# Substitutions in an antibody Fv against a toxin-antitoxin repressor

The target was the cytotoxic translational repressor of a toxin-antitoxin stability system.

Target sequence: MKKVVTTPAVDLALRTLGPDEVRRIHAWFVHLANWDGDPFVRENSHALAEVPGVRVFRTSTDTRIFFTIEGDTITVLDVAKKQSIITTAAH

Starting Fv, with VH and VL each numbered sequentially: VH: EVQLVESGGGLVQPGGSLRLSCAASGFTTYFYGPHWVRQAPGKGLEWVAEFYEGNREKYYADSVKGRFTISADTSKNTAYLQMNSLRAEDTAVYYCARGPGFDGDSPGGLQFEYWGQGTLVTVSS VL: DIQMTQSPSSLSASVGDRVTITCRASQSISYGLAWYQQKPGKAPKLLIYSAILLQSGVPSRFSGSRSGTDFTLTISSLQPEDFATYYCQQYYSVPLTFGQGTKVEIK

Modelled complex:
Amino acid sequence: MKKVVTTPAVDLALRTLGPDEVRRIHAWFVHLANWDGDPFVRENSHALAEVPGVRVFRTSTDTRIFFTIEGDTITVLDVAKKQSIITTAAH
Amino acid sequence: EVQLVESGGGLVQPGGSLRLSCAASGFTTYFYGPHWVRQAPGKGLEWVAEFYEGNREKYYADSVKGRFTISADTSKNTAYLQMNSLRAEDTAVYYCARGPGFDGDSPGGLQFEYWGQGTLVTVSS
Amino acid sequence: DIQMTQSPSSLSASVGDRVTITCRASQSISYGLAWYQQKPGKAPKLLIYSAILLQSGVPSRFSGSRSGTDFTLTISSLQPEDFATYYCQQYYSVPLTFGQGTKVEIK
């Protein structure tokens, strides 16, 4: 299992959400932690072309999780809804 | 080390009231909860209530909604369960429970890692 | 509300046996499941969290697995101290709910 960490901004944002939404997001963090053993996570994540090292995990809901992998550590950079995402991947 | 200590249990008549307390100590990080979980004699575990500190919202099992009120005093690290209109079926050991919270070191944090020893509430004439 | 159907309600086993306890969720709960052990007169003790992760200080003979909405607690070689009641609990959505429990007894 990989270690999953969040940025302080993500931590603060999660604390303002309702408990069921936080529980769903934490469950997705368990999916990320199981990166090596969970083909769903790998198959539904892709690298952002213009931002080296950053990936987006497209959950089975409308949630998108932006993260990096370095060794055994995954860093969650942002958690956003599908409709609020503005892509710059056209570079 | 984290400790949870319940108090306020006892014998009460049907229709009566009790207030339970759960004092928490030994915090080193943000913690999830508080929750109340009860267990009737010889029976399984039943979740009763949650005070969600993130948005200060309160959540209840249907069996206690309208009769029980959870609250928390963060300055004292103490949670409360005000129990009104008590019934015989409320007889149980009442536990407070908390998770370690989300501190960025692991994917968990919302599971009940910490439990008090429980306090017995008996509702009987 | 999410119902947790735990089975069996009780079982008899000998020291050294492999024991398997199952829970089925009435809807998807992802990895939002915990397993607890409880001995008479004591508070529950967390064994497994996030369906598959072993709690610190819990012996490695305990393991959890998930297949869709089916969850399993396995004790690979039952020890005398493992005779207890075991509960699954979903913590994916309020109201949080427990399985009915499984009492593991000496044969």
């Amino acid at each position: 299992m990989k270690k999953v960490v969040t940025t302080p901004a993500v931590d603060l944002a999660l604390r303002t959400l309702g408990p069921d939404e936080v529980r769903r997001i934490h469950a997705w963090f368990v999916h990320l932690a199981n990166w090596d053993g969970d083909p769903f996570v790998r198959e539904n994540s892709h690298a952002l072309a213009e931002v080296p090292g950053v990936r987006v995990f497209r959950t089975s809901t409308d949630t998108r999780i932006f993260f990096t992998i370095e060794g055994d550590t995954i860093t969650v950079l942002d958690v956003a809804k599908k409709q609020s995402i503005i892509t710059t991947a056209a570079h | 080390e984290v400790q949870l200590v319940e108090s306020g249990g006892g014998l009460v008549q049907p229709g009566g009231s009790l207030r339970l307390s759960c004092a928490a100590s030994g915090f080193t990080t943000y913690f999830y909860g508080p929750h109340w979980v009860r267990q009737a004699p010889g029976k399984g575990l039943e979740w009763v209530a949650e005070f969600y500190e993130g948005n200060r919202e309160k959540y209840y099992a249907d069996s206690v909604k309208g009769r029980f009120t959870i609250s928390a005093d963060t300055s004292k690290n103490t949670a409360y369960l005000q129990m009104n209109s008590l019934r015989a079926e409320d007889t149980a050991v009442y536990y407070c429970a908390r998770g370690p919270g989300f501190d960025g070191d692991s994917p968990g944090g919302l599971q009940f890692e910490y439990w008090g020893q429980g306090t017995l509430v008996t509702v009987s004439s | 509300d999410i119902q947790m159907t735990q089975s069996p309600s009780s079982l008899s086993a000998s020291v050294g046996d492999r024991v398997t306890i199952t829970c089925r969720a009435s809807q998807s709960i992802s990895y939002g499941l915990a397993w607890y052990q409880q001995k008479p007169g004591k508070a529950p003790k967390l064994l497994i969290y996030s369906a598959i992760l072993l709690q610190s200080g819990v012996p490695s003979r305990f393991s959890g697995s998930r297949s869709g909405t089916d969850f399993t607690l396995t004790i690979s070689s039952l020890q005398p101290e493992d005779f207890a009641t075991y509960y699954c609990q979903q913590y994916y959505s309020v109201p949080l709910t427990f399985g009915q429990g499984t009492k593991v007894e000496i044969k």

Every structure and effect described here came from a computational prediction of the interface, not from measurement.

## 1. VL p.Tyr31Gln

VL p.Tyr31Gln, in CDR-L1, was predicted to destabilize the complex, so the starting Fv remained the working design. The tyrosine had rested against target Val30 and His31, on a helix. The mutant could not be placed reliably, leaving its contacts unknown, but glutamine probably lacked the broad face needed to cover this patch.

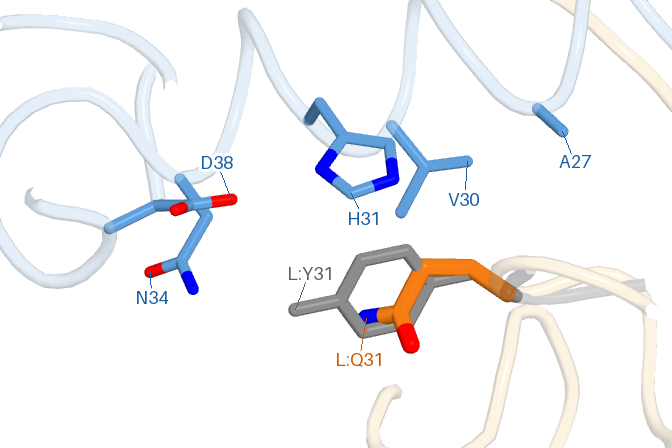
VL p.Tyr31Gln overlaid on the earlier pose near target Val30 and His31, with the old side chain gray, the new one orange and target residues blue. In every panel, a dashed line is a polar contact in that particular model; the text goes by what most predictions agree on, which may be fewer bonds.

## 2. VL p.Ser50Asn

The CDR-L2 substitution VL p.Ser50Asn gave a poorer predicted binder and was dropped. Serine had only grazed target Val30, and no dependable binding geometry emerged with asparagine. So slight a contact did not explain the loss.

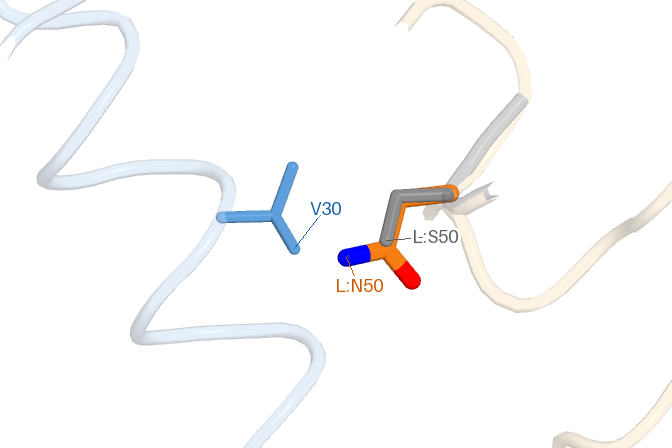
VL p.Ser50Asn superposed on the earlier pose beside target Val30.

## 3. VH p.Asp105Leu and VL p.Tyr92Lys

Together, VH p.Asp105Leu and VL p.Tyr92Lys were expected to reduce affinity, and neither was kept. The CDR-H3 aspartate had formed a salt bridge with target Lys3, while the CDR-L3 tyrosine had lain against target Arg24. Leucine could not pair with a charge, and lysine may have been repelled by the arginine. With two changes and an uncertain pose, neither could be blamed alone.

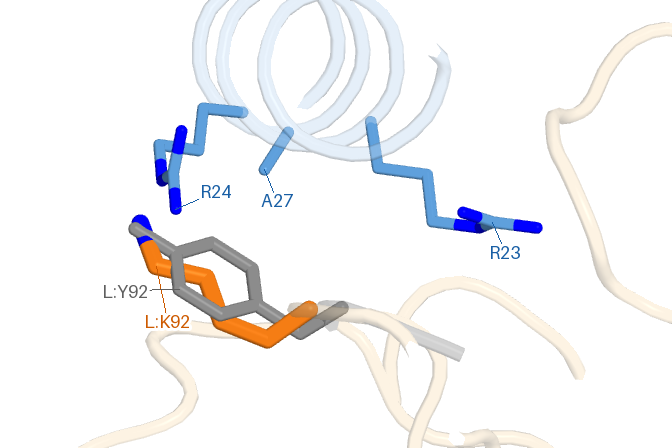
VL p.Tyr92Lys overlaid on the earlier pose, with target Arg23, Arg24 and Ala27.

## 4. VL p.Leu53Tyr

VL p.Leu53Tyr, in CDR-L2, was predicted to stabilize the complex, and this mutant became the working design. Leucine had scarcely reached target Met1, whereas tyrosine settled against target Val30. The longer aromatic side chain probably let this loop cover nonpolar surface on the helix.

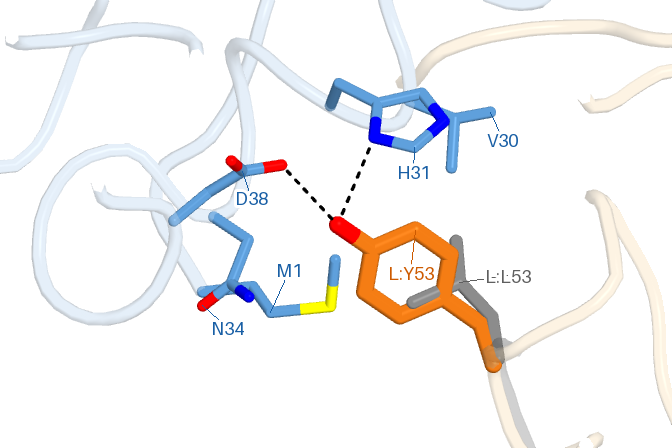
VL p.Leu53Tyr near target Met1, Val30, His31, Asn34 and Asp38, with the previous binder superposed on the new pose.

## 5. VH p.Tyr32Met

Introducing VH p.Tyr32Met into CDR-H1 produced a poorer predicted binder, so tyrosine stayed. Its ring had contacted target Val22, while methionine found no consistent partner. Elsewhere, VH Phe31 reached target Val22, VH Pro107 met target Ala33, and the VL Tyr92 backbone hydrogen-bonded to target Arg24. These gains apparently did not compensate for the substitution.

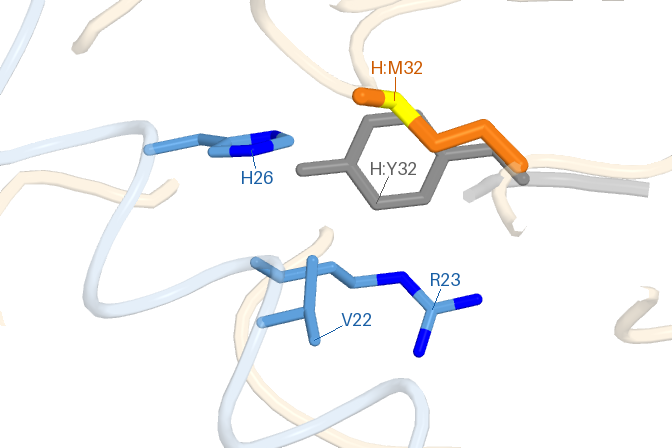
VH p.Tyr32Met with target Val22, Arg23 and His26.

## 6. VL p.Ser30Asp

VL p.Ser30Asp was expected to enhance affinity and was carried forward. In the working design, this CDR-L1 serine had no persistent contact. Aspartate lay against target Trp28 and hydrogen-bonded to Ser60 in a target loop. The carboxylate probably supplied a new anchor, outweighing the hydrogen bond lost between VH Tyr52 and the backbone of target Leu17.

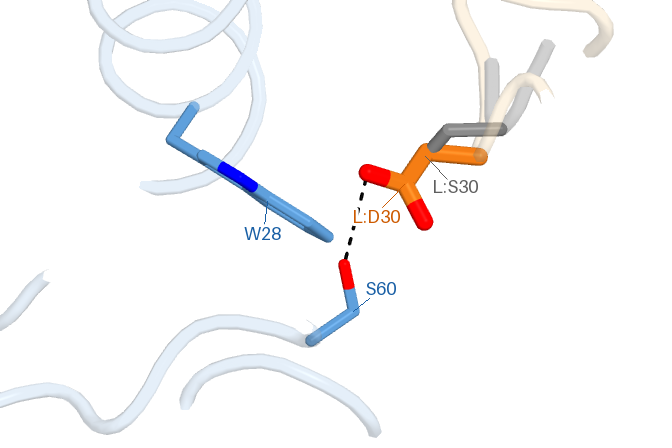
VL p.Ser30Asp with target Trp28 and Ser60.

## 7. VL p.Gly32Leu and VL p.Tyr92Trp

The mutant combining VL p.Gly32Leu and VL p.Tyr92Trp was a better predicted binder and became the working design. Where the CDR-L1 glycine had made no lasting contact, leucine covered target Arg23, Arg24 and Ala27. In CDR-L3, tryptophan preserved both the packing against target Arg24 and the main-chain hydrogen bond to it. VH Tyr52 regained its bond to the target Leu17 backbone, while VL Ser93 lost one to target Asp20.

Leucine plausibly filled a gap beside the alanine and the aliphatic stems of the arginines, although its share could not be separated from the tryptophan's.

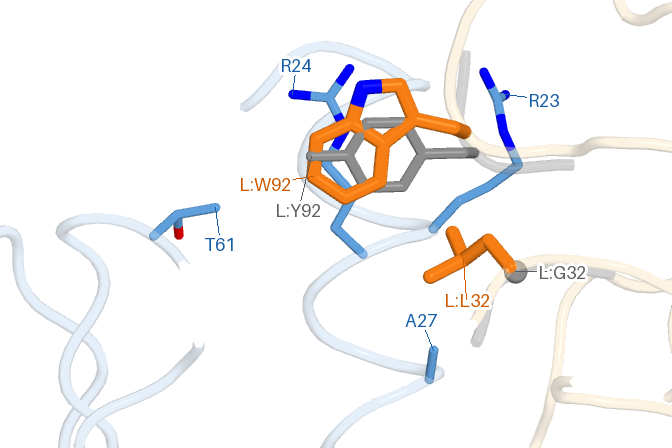
VL p.Gly32Leu and VL p.Tyr92Trp with target Arg23, Arg24, Ala27 and Thr61.

## 8. VL p.Tyr31Thr and VL p.Leu32Glu

Pairing VL p.Tyr31Thr with VL p.Leu32Glu was predicted to destabilize the complex severely, and both were discarded. Tyrosine had spanned target Trp28 and His31; threonine held only His31, adding a hydrogen bond. Glutamate touched the same target residues as leucine but formed no salt bridge with either arginine. New contacts from VL Asp30 to target Trp28 and from VL Tyr53 to target Met1 did not rescue the mutant. Lost aromatic coverage, a partly buried unpaired charge, or both could have been responsible.

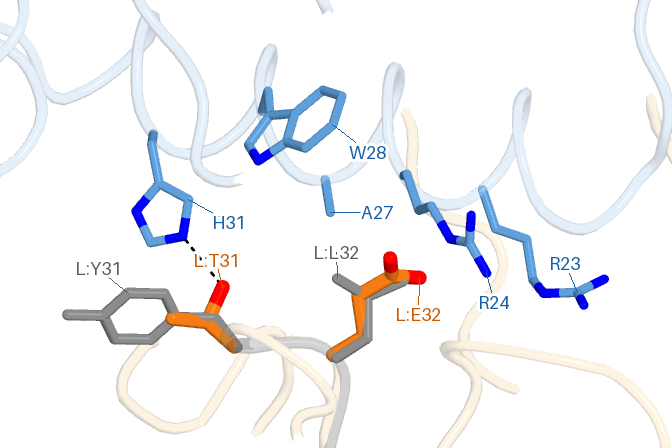
VL p.Tyr31Thr and VL p.Leu32Glu with target Arg23, Arg24, Ala27, Trp28 and His31.

## 9. VH p.Asp105Gly, VH p.Gly108Tyr, VL p.Val94Lys and VL p.Leu96Phe

The combination of VH p.Asp105Gly, VH p.Gly108Tyr, VL p.Val94Lys and VL p.Leu96Phe was expected to enhance affinity, and all four entered the working design. In CDR-H3, Gly108 had only brushed target His26 and Val30. Tyrosine there fitted against target Val4, Thr6, His26 and Phe29 and hydrogen-bonded to the Val4 backbone, bridging a strand and a helix. VH Gly105 gave up the salt bridge to target Lys3.

In CDR-L3, Phe96 pressed against target Arg23, which leucine had hardly reached. VL Lys94 kept the main-chain bond to target Asp20 but brought a positive charge near Arg23. VL Ile52 also gained contact with target Pro39, and the VL Trp92 backbone bonded to target Arg23. Meanwhile, VH Glu50 lost its salt bridge to that arginine, and VH Tyr52 released target Leu17 and Gly18. The added aromatic packing may have outweighed the electrostatic costs, but no substitution was tested alone.

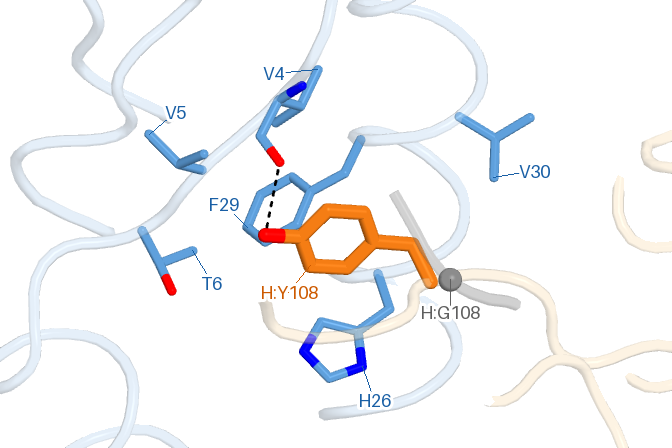
VH p.Gly108Tyr with target Val4, Thr6, His26, Phe29 and Val30.

## 10. VL p.Tyr53Thr

With VL p.Tyr53Thr, the Fv was a far poorer predicted binder, and tyrosine was retained. By this stage the ring lay against target His31 and Asn34, with a hydrogen bond to target Asp38. Threonine kept none of these contacts. VL Tyr31 also lost target Trp28, and VL Ser50 and Ile52 lost target His31. Like the earlier leucine, threonine seemed unable to match tyrosine's reach, which may have steadied the neighbouring residues too.

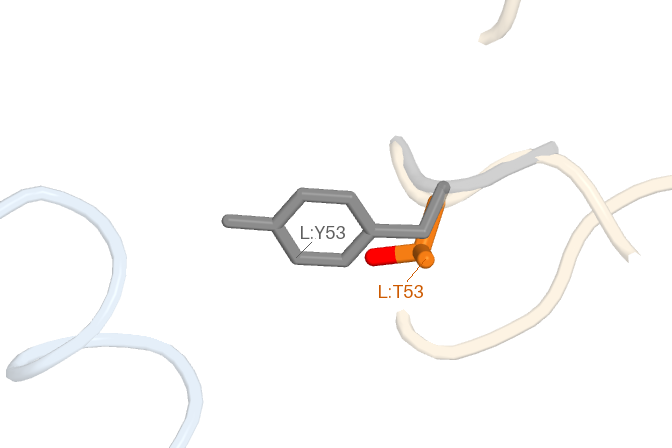
VL p.Tyr53Thr, with the previous binder superposed on the new pose and no target residue near enough to draw.

## 11. VH p.Tyr52Ile

VH p.Tyr52Ile, in CDR-H2, was expected to reduce affinity sharply and was rejected. Tyrosine had sat against target Pro19, whereas isoleucine made no stable contact. VH Tyr32 picked up target Arg23, but VL Ile52 lost target His31. Aromatic faces often pair well with proline rings, and a branched aliphatic group was probably a poor replacement.

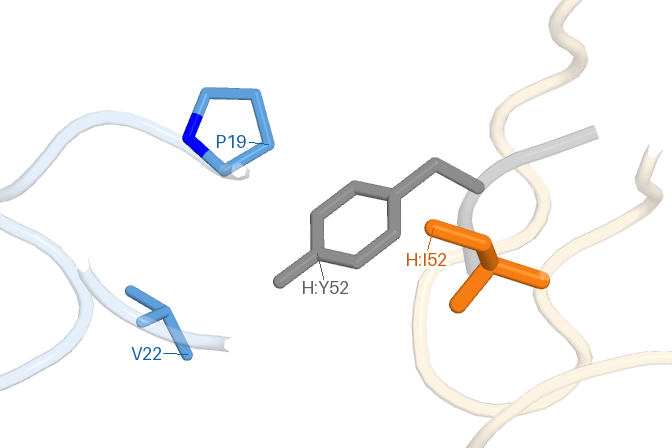
VH p.Tyr52Ile with target Pro19 and Val22.

## 12. VH p.Leu110Met

Predicted affinity was essentially unchanged by VH p.Leu110Met, and the working design kept leucine. Both side chains leaned on target Arg23 from CDR-H3, suggesting that either medium-sized hydrophobic residue could serve.

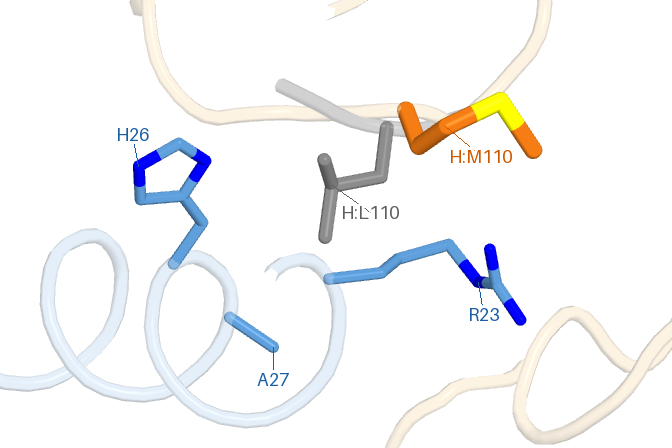
VH p.Leu110Met with target Arg23, His26 and Ala27.

## 13. VH p.Tyr59Ser and VL p.Leu32Ile

VH p.Tyr59Ser and VL p.Leu32Ile were jointly predicted to destabilize the complex greatly, so neither was adopted. Serine lost the contact that the CDR-H2 tyrosine had made with target Pro19. Isoleucine retained target Arg24 and Ala27 but not Arg23, and VL Ser50 parted from target His31. Either removing the ring or moving the aliphatic branch nearer the backbone could have loosened the fit.

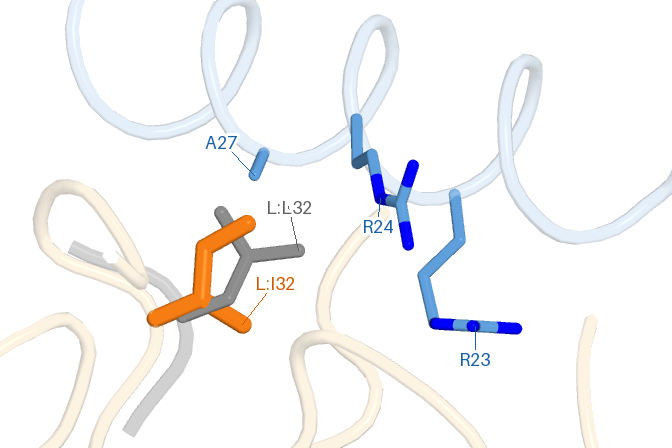
VL p.Leu32Ile with target Arg23, Arg24 and Ala27.

## 14. VH p.Leu110Glu and VL p.Tyr91Ile

The mutant carrying VH p.Leu110Glu and VL p.Tyr91Ile was a poorer predicted binder and was set aside. Glutamate maintained contact with target Arg23 and added a salt bridge. In CDR-L3, isoleucine preserved the main-chain hydrogen bond to that arginine but lost the tyrosine's packing against it. The ion pair may not have repaid the cost of desolvating glutamate, losing the ring, or both.

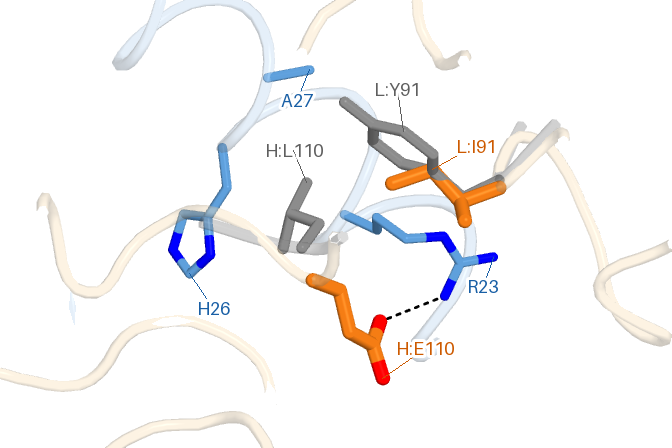
VH p.Leu110Glu and VL p.Tyr91Ile with target Arg23, His26 and Ala27.

## 15. VH p.Tyr32Thr

VH p.Tyr32Thr left the predicted stability of the complex about the same and was not taken up. Tyrosine had packed against and hydrogen-bonded to target His26, while threonine had no regular partner. VL Tyr53 gained contact with target Val30. The contacts did not explain why threonine was tolerated when methionine, in an earlier background, had not been.

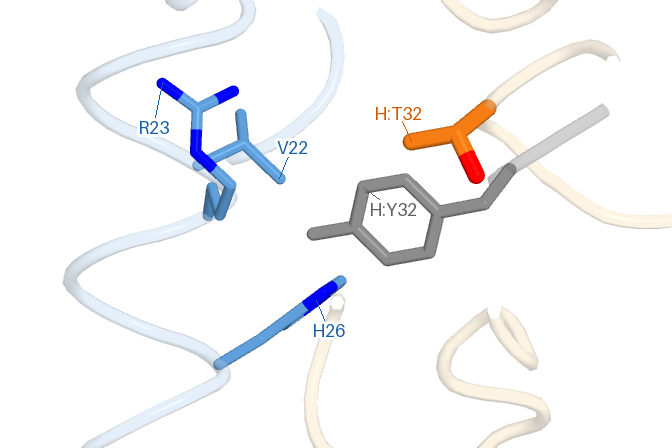
VH p.Tyr32Thr with target Val22, Arg23 and His26.

## The final design and what the predictions favored

The best design was mutant 9, a far better predicted binder than the starting Fv, with a confidently modelled interface. Its VH carried p.Asp105Gly and p.Gly108Tyr, and its VL carried p.Ser30Asp, p.Gly32Leu, p.Leu53Tyr, p.Tyr92Trp, p.Val94Lys and p.Leu96Phe.

Final sequence: VH: EVQLVESGGGLVQPGGSLRLSCAASGFTTYFYGPHWVRQAPGKGLEWVAEFYEGNREKYYADSVKGRFTISADTSKNTAYLQMNSLRAEDTAVYYCARGPGFDGGSPYGLQFEYWGQGTLVTVSS VL: DIQMTQSPSSLSASVGDRVTITCRASQSIDYLLAWYQQKPGKAPKLLIYSAIYLQSGVPSRFSGSRSGTDFTLTISSLQPEDFATYYCQQYWSKPFTFGQGTKVEIK

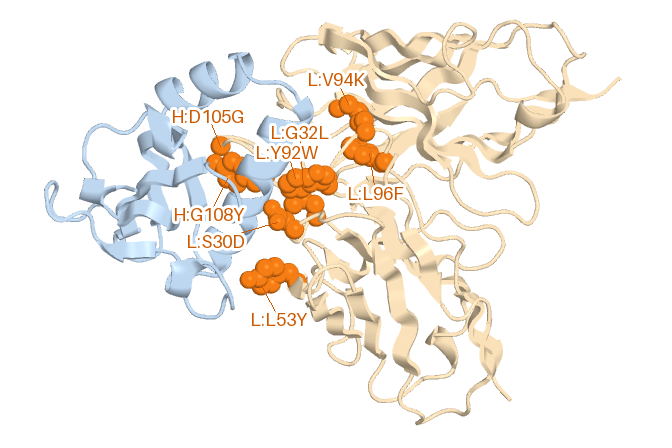
The final complex, with the target pale blue, the binder pale orange and side chains that differ from the start as orange spheres.

The predictions favored aromatic and hydrophobic coverage of the target's helical surface from Pro19 to Asn34. Single substitutions gave the clearest support to tyrosines at VH 52, against target Pro19, and at VL 31 and VL 53, around target His31. They also supported aspartate at VL 30, bonding to target Ser60.

Evidence from combined substitutions was less direct. It favored tyrosine at VH 108 between the target's strand and helix, tyrosine at VH 59 beside target Pro19, and VL Leu32, Tyr91, Trp92 and Phe96 around target Arg23 and Arg24. VH 110 accepted leucine or methionine, and VH 32 accepted tyrosine or threonine.

The models argued against trading the tyrosines at VH 52, VL 31 and VL 53 for smaller side chains, and against asparagine at VL 50 or methionine at VH 32. Both mutants that placed glutamate beside target Arg23 also fared worse, though each lost a tyrosine too. Around these arginines, the predictions appeared to favor close packing and hydrogen bonds from the binder's backbone over simple charge matching.